# Reading a Greasy Patch in a Ring of Positive Charge

How do you hold on to a surface that is oily in the middle and positively charged around the edge? That is the problem posed by this target, a DUF721 domain-containing protein from Candidatus Moranbacteria. The binder is a 66-residue minibinder: two helices joined by a loop rich in glutamate.

Target sequence: MKSLRDLLNKKNVGKAAEADAKTIESVFFDVLGKELKNVERSDVREVKVKDKKILVRTIHPAVASEIWRKREKIKNKINEELGKETVEVIKAK

Starting binder sequence: NIIIAILYRIIDPLFDIIWSLIEAMDEEEEEEEEGEGKGKEEAIEAAEKILDYLIDFVDYLLANQS

Computed backbone of the complex, before any changes:
Amino acid sequence: MKSLRDLLNKKNVGKAAEADAKTIESVFFDVLGKELKNVERSDVREVKVKDKKILVRTIHPAVASEIWRKREKIKNKINEELGKETVEVIKAK
Amino acid sequence: NIIIAILYRIIDPLFDIIWSLIEAMDEEEEEEEEGEGKGKEEAIEAAEKILDYLIDFVDYLLANQS
Repeated sequence: MKSLRDLLNKKNVGKAAEADAKTIESVFFDVLGKELKNVERSDVREVKVKDKKILVRTIHPAVASEIWRKREKIKNKINEELGKETVEVIKAK
Repeated sequence: NIIIAILYRIIDPLFDIIWSLIEAMDEEEEEEEEGEGKGKEEAIEAAEKILDYLIDFVDYLLANQS
């Protein structure tokens, strides 16, 4: 399911929907760096944003475990940065 | 710590299973297929519960290293 903003954008421009996904990814990496200081950007192979989910592919299960442990805090920080409840779930691997 | 290394070898495939199930459910939803996703959702919840236990155990071992 797309965010509420994505639903409104379907009436106008798909470009805005792409910006929301890239914005969410950018905020995710910003929050990740602040909350998990021992996790570097190179430790994350892929970030996929779909509906209200962020799916993160990492290089090692220790990294995935760190993200998993703090998934609620990271989610809350992302939603705080975006100003609304945009992300419901973060899954890592 | 050899025990922690073994735990991560168990954790890794659990993460992979969860991801594969999520991707399969996403493709079914896009194609408007029937609700076979209920079985996958139950499998995801079970795997996540096991992950929580294993990660908590790793945390316990790390906290009790002396």

On the target, one helix offers Pro61, Ala62, Ala64, Ser65 and Trp68, with Arg69 and Arg71 close by. Neighbouring strands add Leu55 and Val56, but also Lys48, Lys50, Lys53, Lys91 and Lys93. Oily side chains can bury themselves against the first group, while acidic ones can pair with the second. The puzzle is which belongs where.

Every structure and every binding result here is computed; nothing has been measured. Each round makes its edits on the incumbent, the best design so far, and an edit is carried forward only if the prediction improves. The starting design is the first incumbent. Try to guess each answer before reading it.

## Round 1: Asp26 to Val

Q: Asp26 lies near the end of the binder's helix 1, in only light contact with the target's Lys50 and Lys53. I'm worried that Asp26 to Val might wreck binding. Should I be?

A: Yes, binding is predicted to worsen by a large margin, and the incumbent stays. The model cannot settle on a docked arrangement, so there are no new contacts to read. The edit removes a negative charge near two lysines, but contacts this light do not really explain so large a drop.

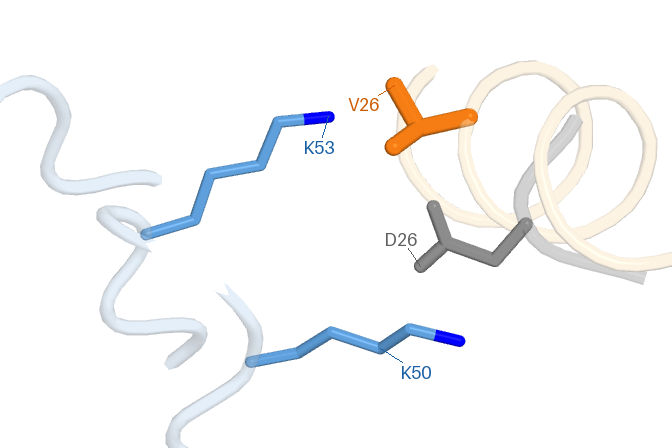
Asp26 to Val, laid onto the earlier design's pose, with the old side chain gray, the new one orange and the target's Lys50 and Lys53 blue. These views use one predicted model apiece and draw its polar contacts as dashes; the description keeps to bonds found in a majority of the models.

## Round 2: Asp12 to Ala

Q: Asp12, in helix 1, rests against the target's Pro61. With the Asp12 to Ala edit, does the binder become less sticky toward the target?

A: No, it is predicted to become stickier, and Ala12 is carried forward. The alanine still touches Pro61, although elsewhere the binder's Ile55 loses its contact with the target's Arg69. A likely reason is that proline offers a charged side chain no partner, so a small nonpolar one suits it better.

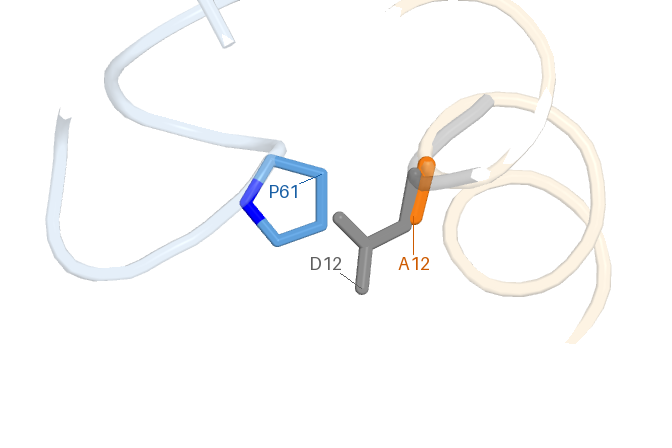
Asp12 to Ala, shown beside the target's Pro61.

## Round 3: Glu48 to Tyr

Q: Glu48, in helix 2, does two jobs: it lies against the target's Trp68 and forms a salt bridge with the target's Lys91. How does binding shift, if at all, with Glu48 to Tyr?

A: It shifts sharply downward in the prediction, and the incumbent stays. No trustworthy pose emerges for the variant. Tyrosine could in principle stack on a tryptophan, but it has no charge to offer Lys91, and that loss probably matters.

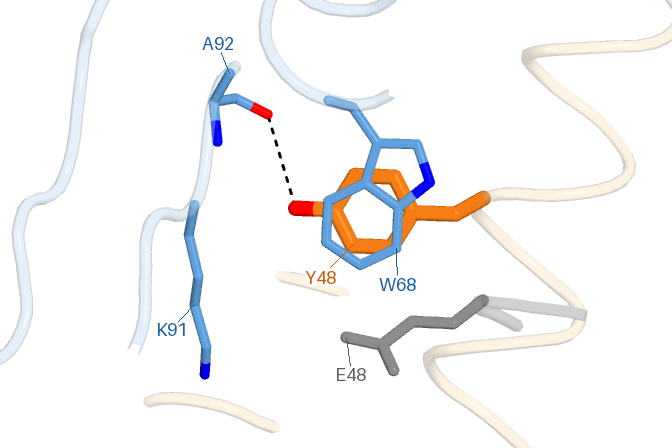
Glu48 to Tyr, with the target's Trp68, Lys91 and Ala92.

## Round 4: Glu48 to Asp

Q: The incumbent still has Glu48, touching Trp68 and paired with Lys91. This edit keeps the negative charge but shortens the side chain. Predict the direction in which Glu48 to Asp shifts affinity for the target.

A: Downward; affinity likely drops, and by a lot. The incumbent stays. Again the model finds no dependable pose. Aspartate is one carbon shorter than glutamate, so a plausible reading is that charge alone is not enough here and reach counts too.

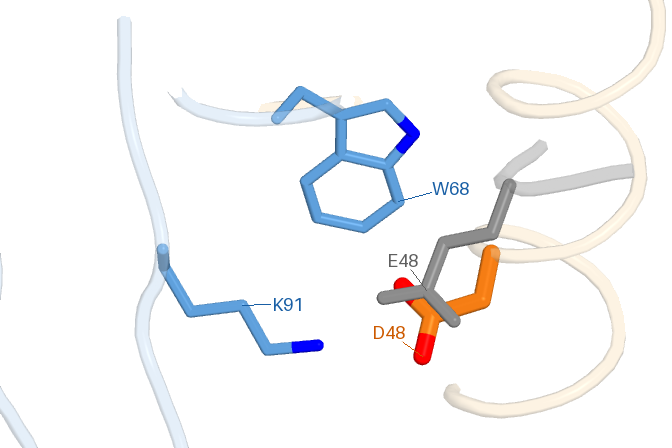
Glu48 to Asp, laid onto the earlier design's pose, with the target's Trp68 and Lys91.

## Round 5: Ile2 to Tyr

Q: Ile2 sits at the start of helix 1 and has no lasting contact with the target. Classify the effect of Ile2 to Tyr on binding as increased, decreased or unchanged.

A: Unchanged, as far as the prediction can tell, so the edit is not carried forward. Tyr2 makes no lasting contact either. A position this detached from the target probably has little direct say in binding.

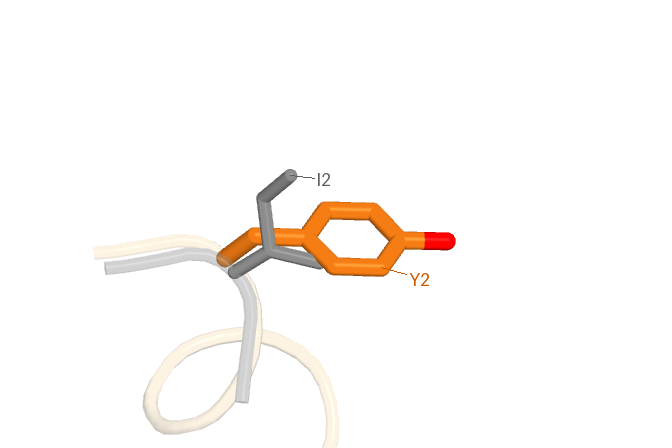
Ile2 to Tyr, with no target residue close enough to be drawn.

## Round 6: Ile22 to Thr

Q: Ile22, in helix 1, leans on the target's Lys91. I'm worried that swapping it for a smaller, more polar threonine might wreck binding. Should I be?

A: No, the edit is predicted to enhance binding, and Thr22 joins the incumbent. The new side chain touches the target's Lys53 instead of Lys91. The gain may reflect the surroundings: among lysines, a modest polar group is likely more at home than a purely oily one.

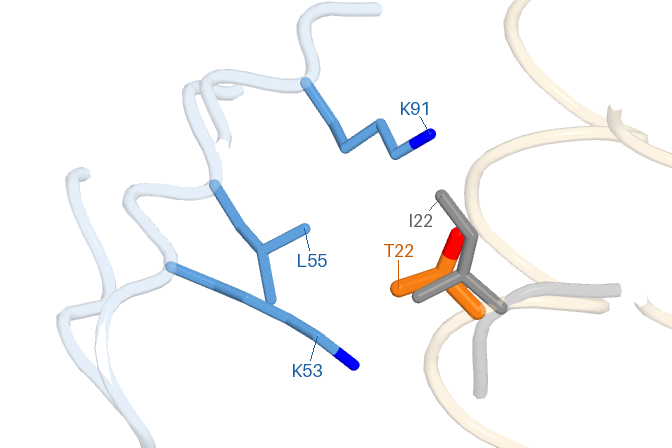
Ile22 to Thr, with the target's Lys53, Leu55 and Lys91.

## Round 7: Thr22 to Leu

Q: Thr22 now touches the target's Lys53. If it becomes leucine, oily and larger again, does the binder become less sticky toward the target?

A: Yes, much less sticky, according to the model, so Thr22 stays. Leu22 goes back to touching Lys91. Two salt bridges elsewhere also vanish: the binder's Glu23 with the target's Lys48, and Glu30 with Lys50. An oily side chain seems a poor fit among these lysines, and the lost charge pairs probably add to the cost.

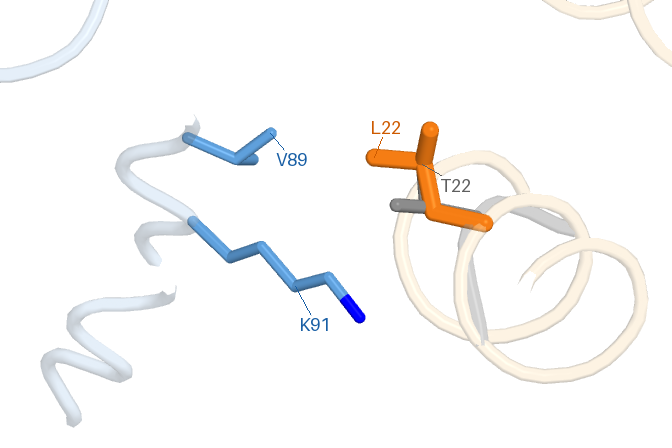
Thr22 to Leu, with the old binder laid onto the new pose and the target's Val89 and Lys91 drawn.

## Round 8: Glu48 to Lys

Q: Glu48 returns, still against Trp68 and bridged to Lys91. Would binding shift, and which way, with Glu48 to Lys?

A: It shifts strongly downward in the prediction, and the incumbent stays. The model offers no reliable pose. The edit turns an attraction into a likely repulsion, since it sets a positive side chain where it would face the target's positive Lys91.

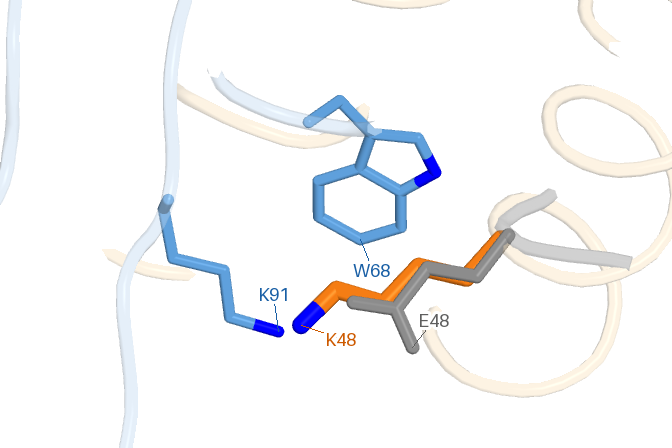
Glu48 to Lys, laid onto the earlier design's pose, with the target's Trp68 and Lys91.

## Round 9: Trp19 to Tyr

Q: Trp19, in helix 1, covers the target's Leu55, Val56, Arg57 and Lys93. Predict the direction in which Trp19 to Tyr shifts affinity for the target.

A: Upward; affinity likely rises, and Tyr19 is carried forward. It keeps Leu55, Val56 and Lys93 but lets go of Arg57. Around it, the binder's Thr22 now reaches Lys91, Glu23 touches Leu55 and Asp26 touches Lys53, while Glu30 loses its salt bridge with Lys50. Perhaps the smaller aromatic ring keeps the useful contacts and leaves its neighbours more room.

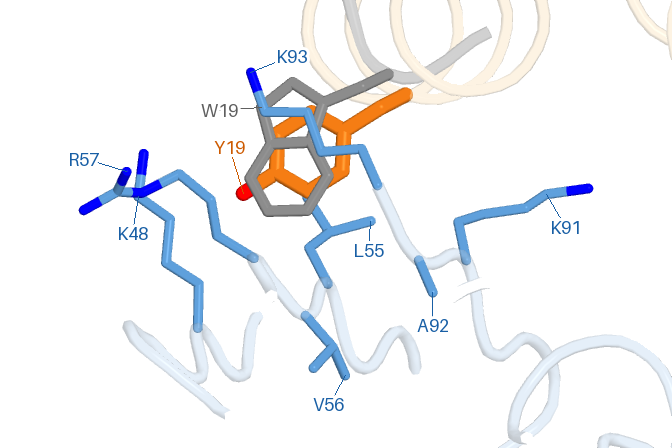
Trp19 to Tyr, with the target's Lys48, Leu55, Val56, Arg57, Lys91, Ala92 and Lys93.

## Round 10: Ile11 to Val

Q: Ile11, in helix 1, only grazes the target's Pro61 and Ser65. Classify the effect of Ile11 to Val on binding as increased, decreased or unchanged.

A: Decreased, by the model's estimate, so Ile11 stays. Val11 grazes the same two residues, which means the contacts do not account for the loss. Valine is slightly smaller, so a little lost packing is possible, but that is only a guess.

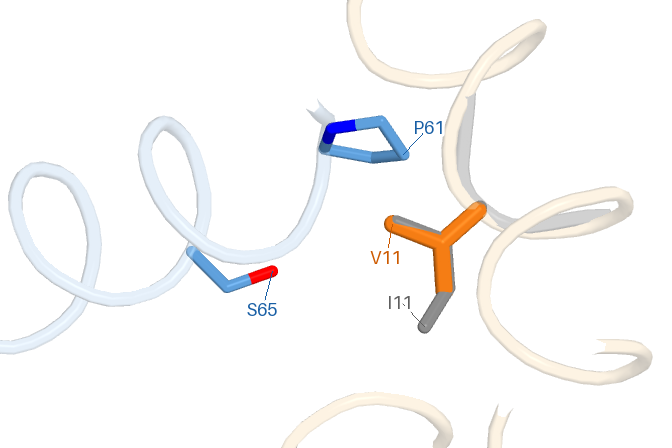
Ile11 to Val, with the target's Pro61 and Ser65.

## Round 11: Tyr19 to Trp, Asp26 to Trp, Asp52 to Met

Q: Three edits arrive together. Tyr19 covers the target's Leu55, Val56 and Lys93. Asp26 pairs with Lys53 but also sits close to the target's Asp51, a like charge. Asp52, in helix 2, hydrogen-bonds to the target's Trp68. I'm worried that this trio might wreck binding. Should I be?

A: Yes, binding is predicted to worsen, and the incumbent stays. Trp19 gains Lys48 and Arg57, Trp26 touches Lys50, Lys53 and Leu55, and Glu30 regains its bridge to Lys50. Yet Met52 has no lasting contact, and Thr22 loses Lys91. Extra aromatic contact evidently does not make up for the losses, one of which is a hydrogen bond methionine's side chain is poorly suited to replace. The three edits cannot be judged separately.

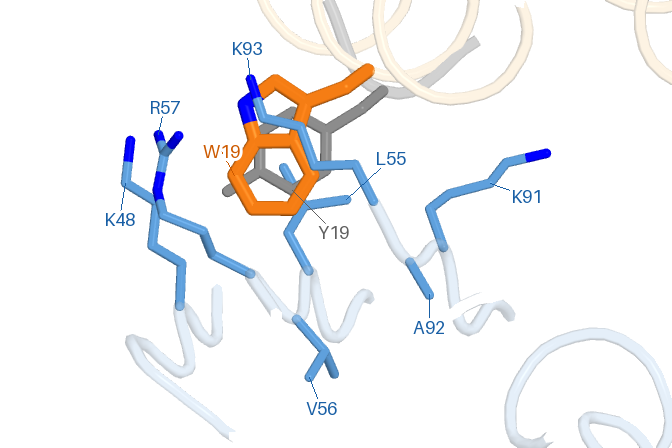
Tyr19 to Trp, with the target's Lys48, Leu55, Val56, Arg57, Lys91, Ala92 and Lys93.

## Round 12: Ile6 to Thr, Asp26 to Val, Ala46 to Thr

Q: Ile6 in helix 1 and Ala46 in helix 2 have no lasting contact with the target. Asp26 is still paired with Lys53 and still close to Asp51. With all three edits, does the binder become less sticky toward the target?

A: No, it is predicted to become stickier, and all three edits are carried forward. Val26 touches the target's Lys50 and Lys53, while Thr6 and Thr46 remain out of contact. Losing the like-charge clash with Asp51 may help, but the salt bridge to Lys53 goes too. The same Asp26 to Val edit fared badly alone in round 1, on a different background, so the credit cannot be assigned to any one edit.

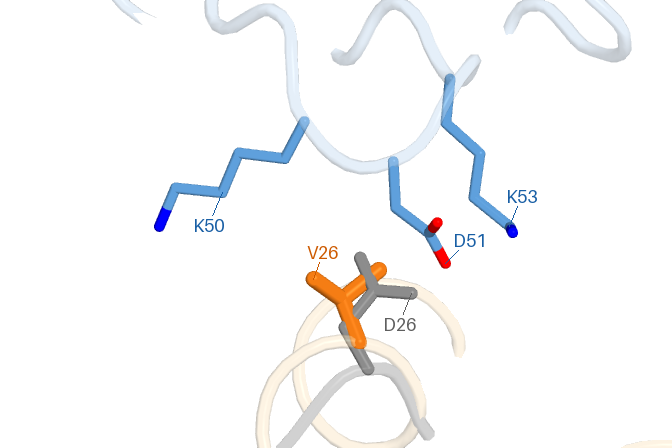
Asp26 to Val, with the target's Lys50, Asp51 and Lys53.

## Round 13: Ala47 to Ser

Q: Ala47, in helix 2, has no lasting contact with the target. How does binding shift, if at all, with Ala47 to Ser?

A: It shifts steeply downward in the prediction, and Ala47 stays. The variant yields no pose worth trusting. Nothing in the target contacts explains this; the edit may disturb the binder's own packing, but the evidence does not show it.

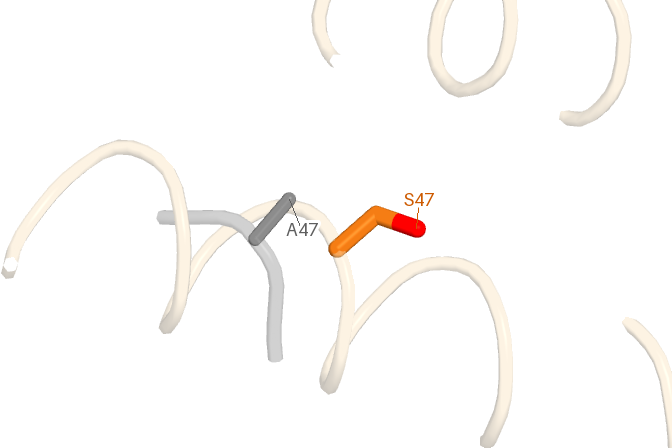
Ala47 to Ser, laid onto the earlier design's pose, with no target residue close enough to be drawn.

## Round 14: Asp16 to Asn, Val26 to Thr, Glu29 to Ile

Q: Asp16, in helix 1, has a faint contact with the target's Lys93. Val26 lies against Lys50 and Lys53. Glu29, in the loop, sits near the like-charged Asp51. Predict the direction in which these three edits together shift affinity.

A: Downward; affinity likely drops a great deal, and the incumbent stays. The model cannot place the variant with confidence. The trio strips two negative charges from a binder facing many lysines, which may hurt, but no single edit can be blamed.

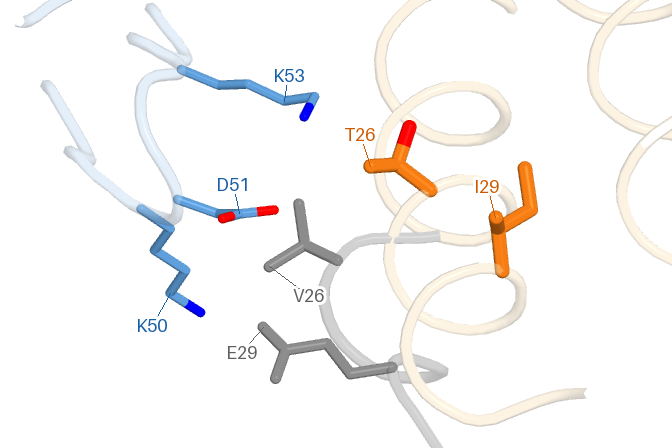
Val26 to Thr and Glu29 to Ile, laid onto the earlier design's pose, with the target's Lys50, Asp51 and Lys53.

## Round 15: Phe15 to Lys, Glu23 to Val, Ile55 to Leu

Q: Phe15, in helix 1, covers the target's Ala64, Ser65, Trp68, Ala92 and Lys93. Glu23 bridges to Lys48 and touches Leu55. Ile55, in helix 2, rests on Ser65 and Trp68. Classify the effect of changing all three as increased, decreased or unchanged.

A: Decreased, and heavily, in the model's view; the incumbent stays. No credible pose appears. Replacing a broad aromatic contact with a positive charge near Lys93 looks costly, as does losing Glu23's charge, but the round does not separate them.

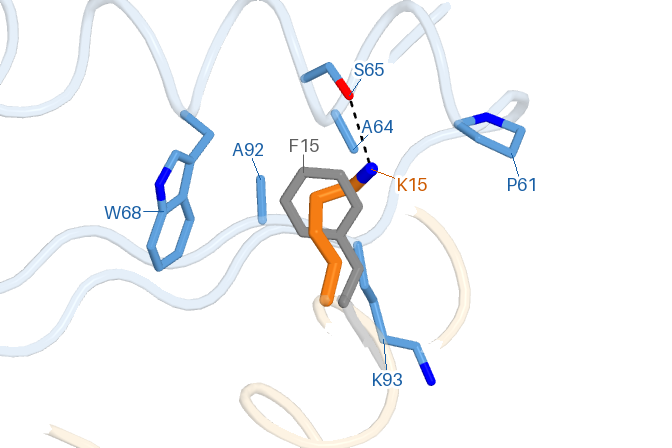
Phe15 to Lys, with the target's Pro61, Ala64, Ser65, Trp68, Ala92 and Lys93.

## Round 16: Tyr19 to Arg

Q: Tyr19 lies across the target's Leu55, Val56 and Lys93. I'm worried that Tyr19 to Arg might wreck binding. Should I be?

A: Yes, binding is predicted to worsen greatly, so Tyr19 stays. The docked arrangement is lost to the model. Arginine gives up the aromatic ring and brings a positive charge towards Lys93, a likely source of repulsion.

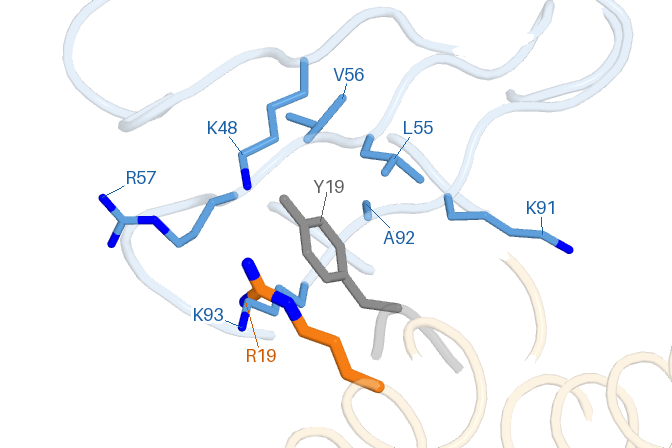
Tyr19 to Arg, laid onto the earlier design's pose, with the target's Lys48, Leu55, Val56, Arg57, Lys91, Ala92 and Lys93.

## Round 17: Ser66 to Gln

Q: Ser66 is the binder's last residue, with no lasting contact with the target. With Ser66 to Gln, does the binder become less sticky?

A: No, about equally sticky, the model suggests, and the edit is not carried forward. Gln66 finds no lasting contact either, which fits a chain end that plays little part in the interface.

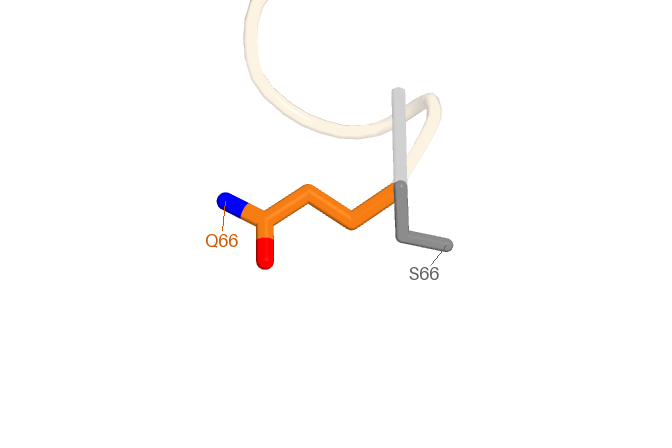
Ser66 to Gln, with no target residue close enough to be drawn.

## Round 18: Phe15 to Val, Glu29 to Tyr, Glu48 to Pro

Q: Phe15 still covers Ala64, Ser65, Trp68, Ala92 and Lys93. Glu29 still sits near Asp51. Glu48 still touches Trp68 and bridges to Lys91. How does binding shift, if at all, with all three edits?

A: It shifts far downward in the prediction, and the incumbent stays. The model reaches no firm pose. Valine is much smaller than phenylalanine, and proline both lacks a charge and tends to disrupt helices. Either could contribute, but their shares are unknown.

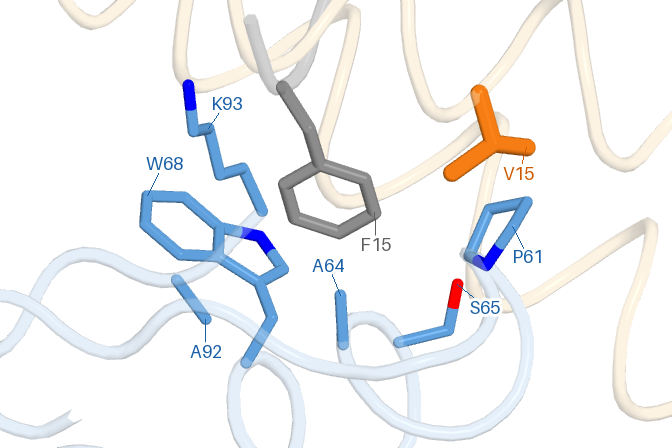
Phe15 to Val, laid onto the earlier design's pose, with the target's Pro61, Ala64, Ser65, Trp68, Ala92 and Lys93.

## Round 19: Asp56 to Gly

Q: Asp56, in helix 2, has no lasting contact with the target. Predict the direction in which Asp56 to Gly shifts affinity.

A: Neither direction; affinity is likely about the same, and the edit is not carried forward. Gly56 makes no lasting contact. Glycine often loosens helices, yet no penalty shows here, perhaps because the position is away from the interface.

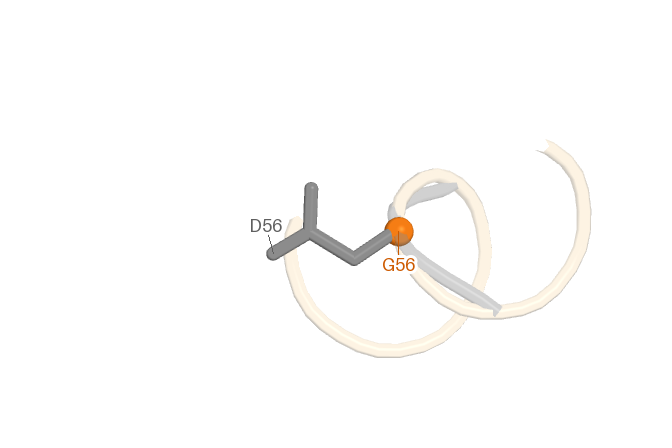
Asp56 to Gly, with the old binder laid onto the new pose and no target residue close enough to be drawn.

## The best design

The overall best is the incumbent set in round 12. It carries Thr6, Ala12, Tyr19, Thr22, Val26 and Thr46, and its predicted binding is far better than the starting design's.

Best binder sequence: NIIIATLYRIIAPLFDIIYSLTEAMVEEEEEEEEGEGKGKEEAIETAEKILDYLIDFVDYLLANQS

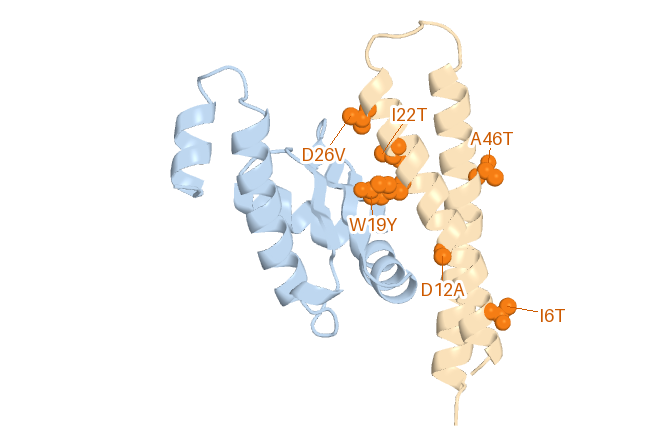
The whole final complex, with the target pale blue, the binder pale orange and the side chains that differ from the start as orange spheres.

## What this target wants from a binder

The predictions favor an oily and aromatic centre with acidic side chains placed to meet the lysines. Position 48 gives the clearest lesson: it wants glutamate, touching Trp68 and paired with Lys91. Tyrosine, aspartate and lysine each failed there alone, so both charge and length appear to matter.

Position 19 favors tyrosine against Leu55, Val56 and Lys93. Tryptophan was predicted weaker in the direct swap, and arginine much weaker. Position 22 favors threonine over isoleucine or leucine, and position 12 favors alanine over aspartate beside Pro61. At position 11, isoleucine is preferred to valine, for reasons the contacts leave open.

Other positions call for more caution. Phe15 makes the broadest contact in the final model, and both designs that replaced it did badly, but always with other edits. Ile55 on Trp68, Glu23 with Lys48, Asp52 with Trp68 and Asp59 with Arg69 look worth keeping on their contacts, though none was tested alone. Valine at 26 is part of the best design, yet its own effect is unsettled.

What should be avoided? Chiefly, positive side chains facing Lys91 or Lys93, and oily bulk at position 22. Nor is distance from the target a guarantee of freedom: positions 2, 56 and 66 tolerated their edits, but Ala47 did not tolerate serine.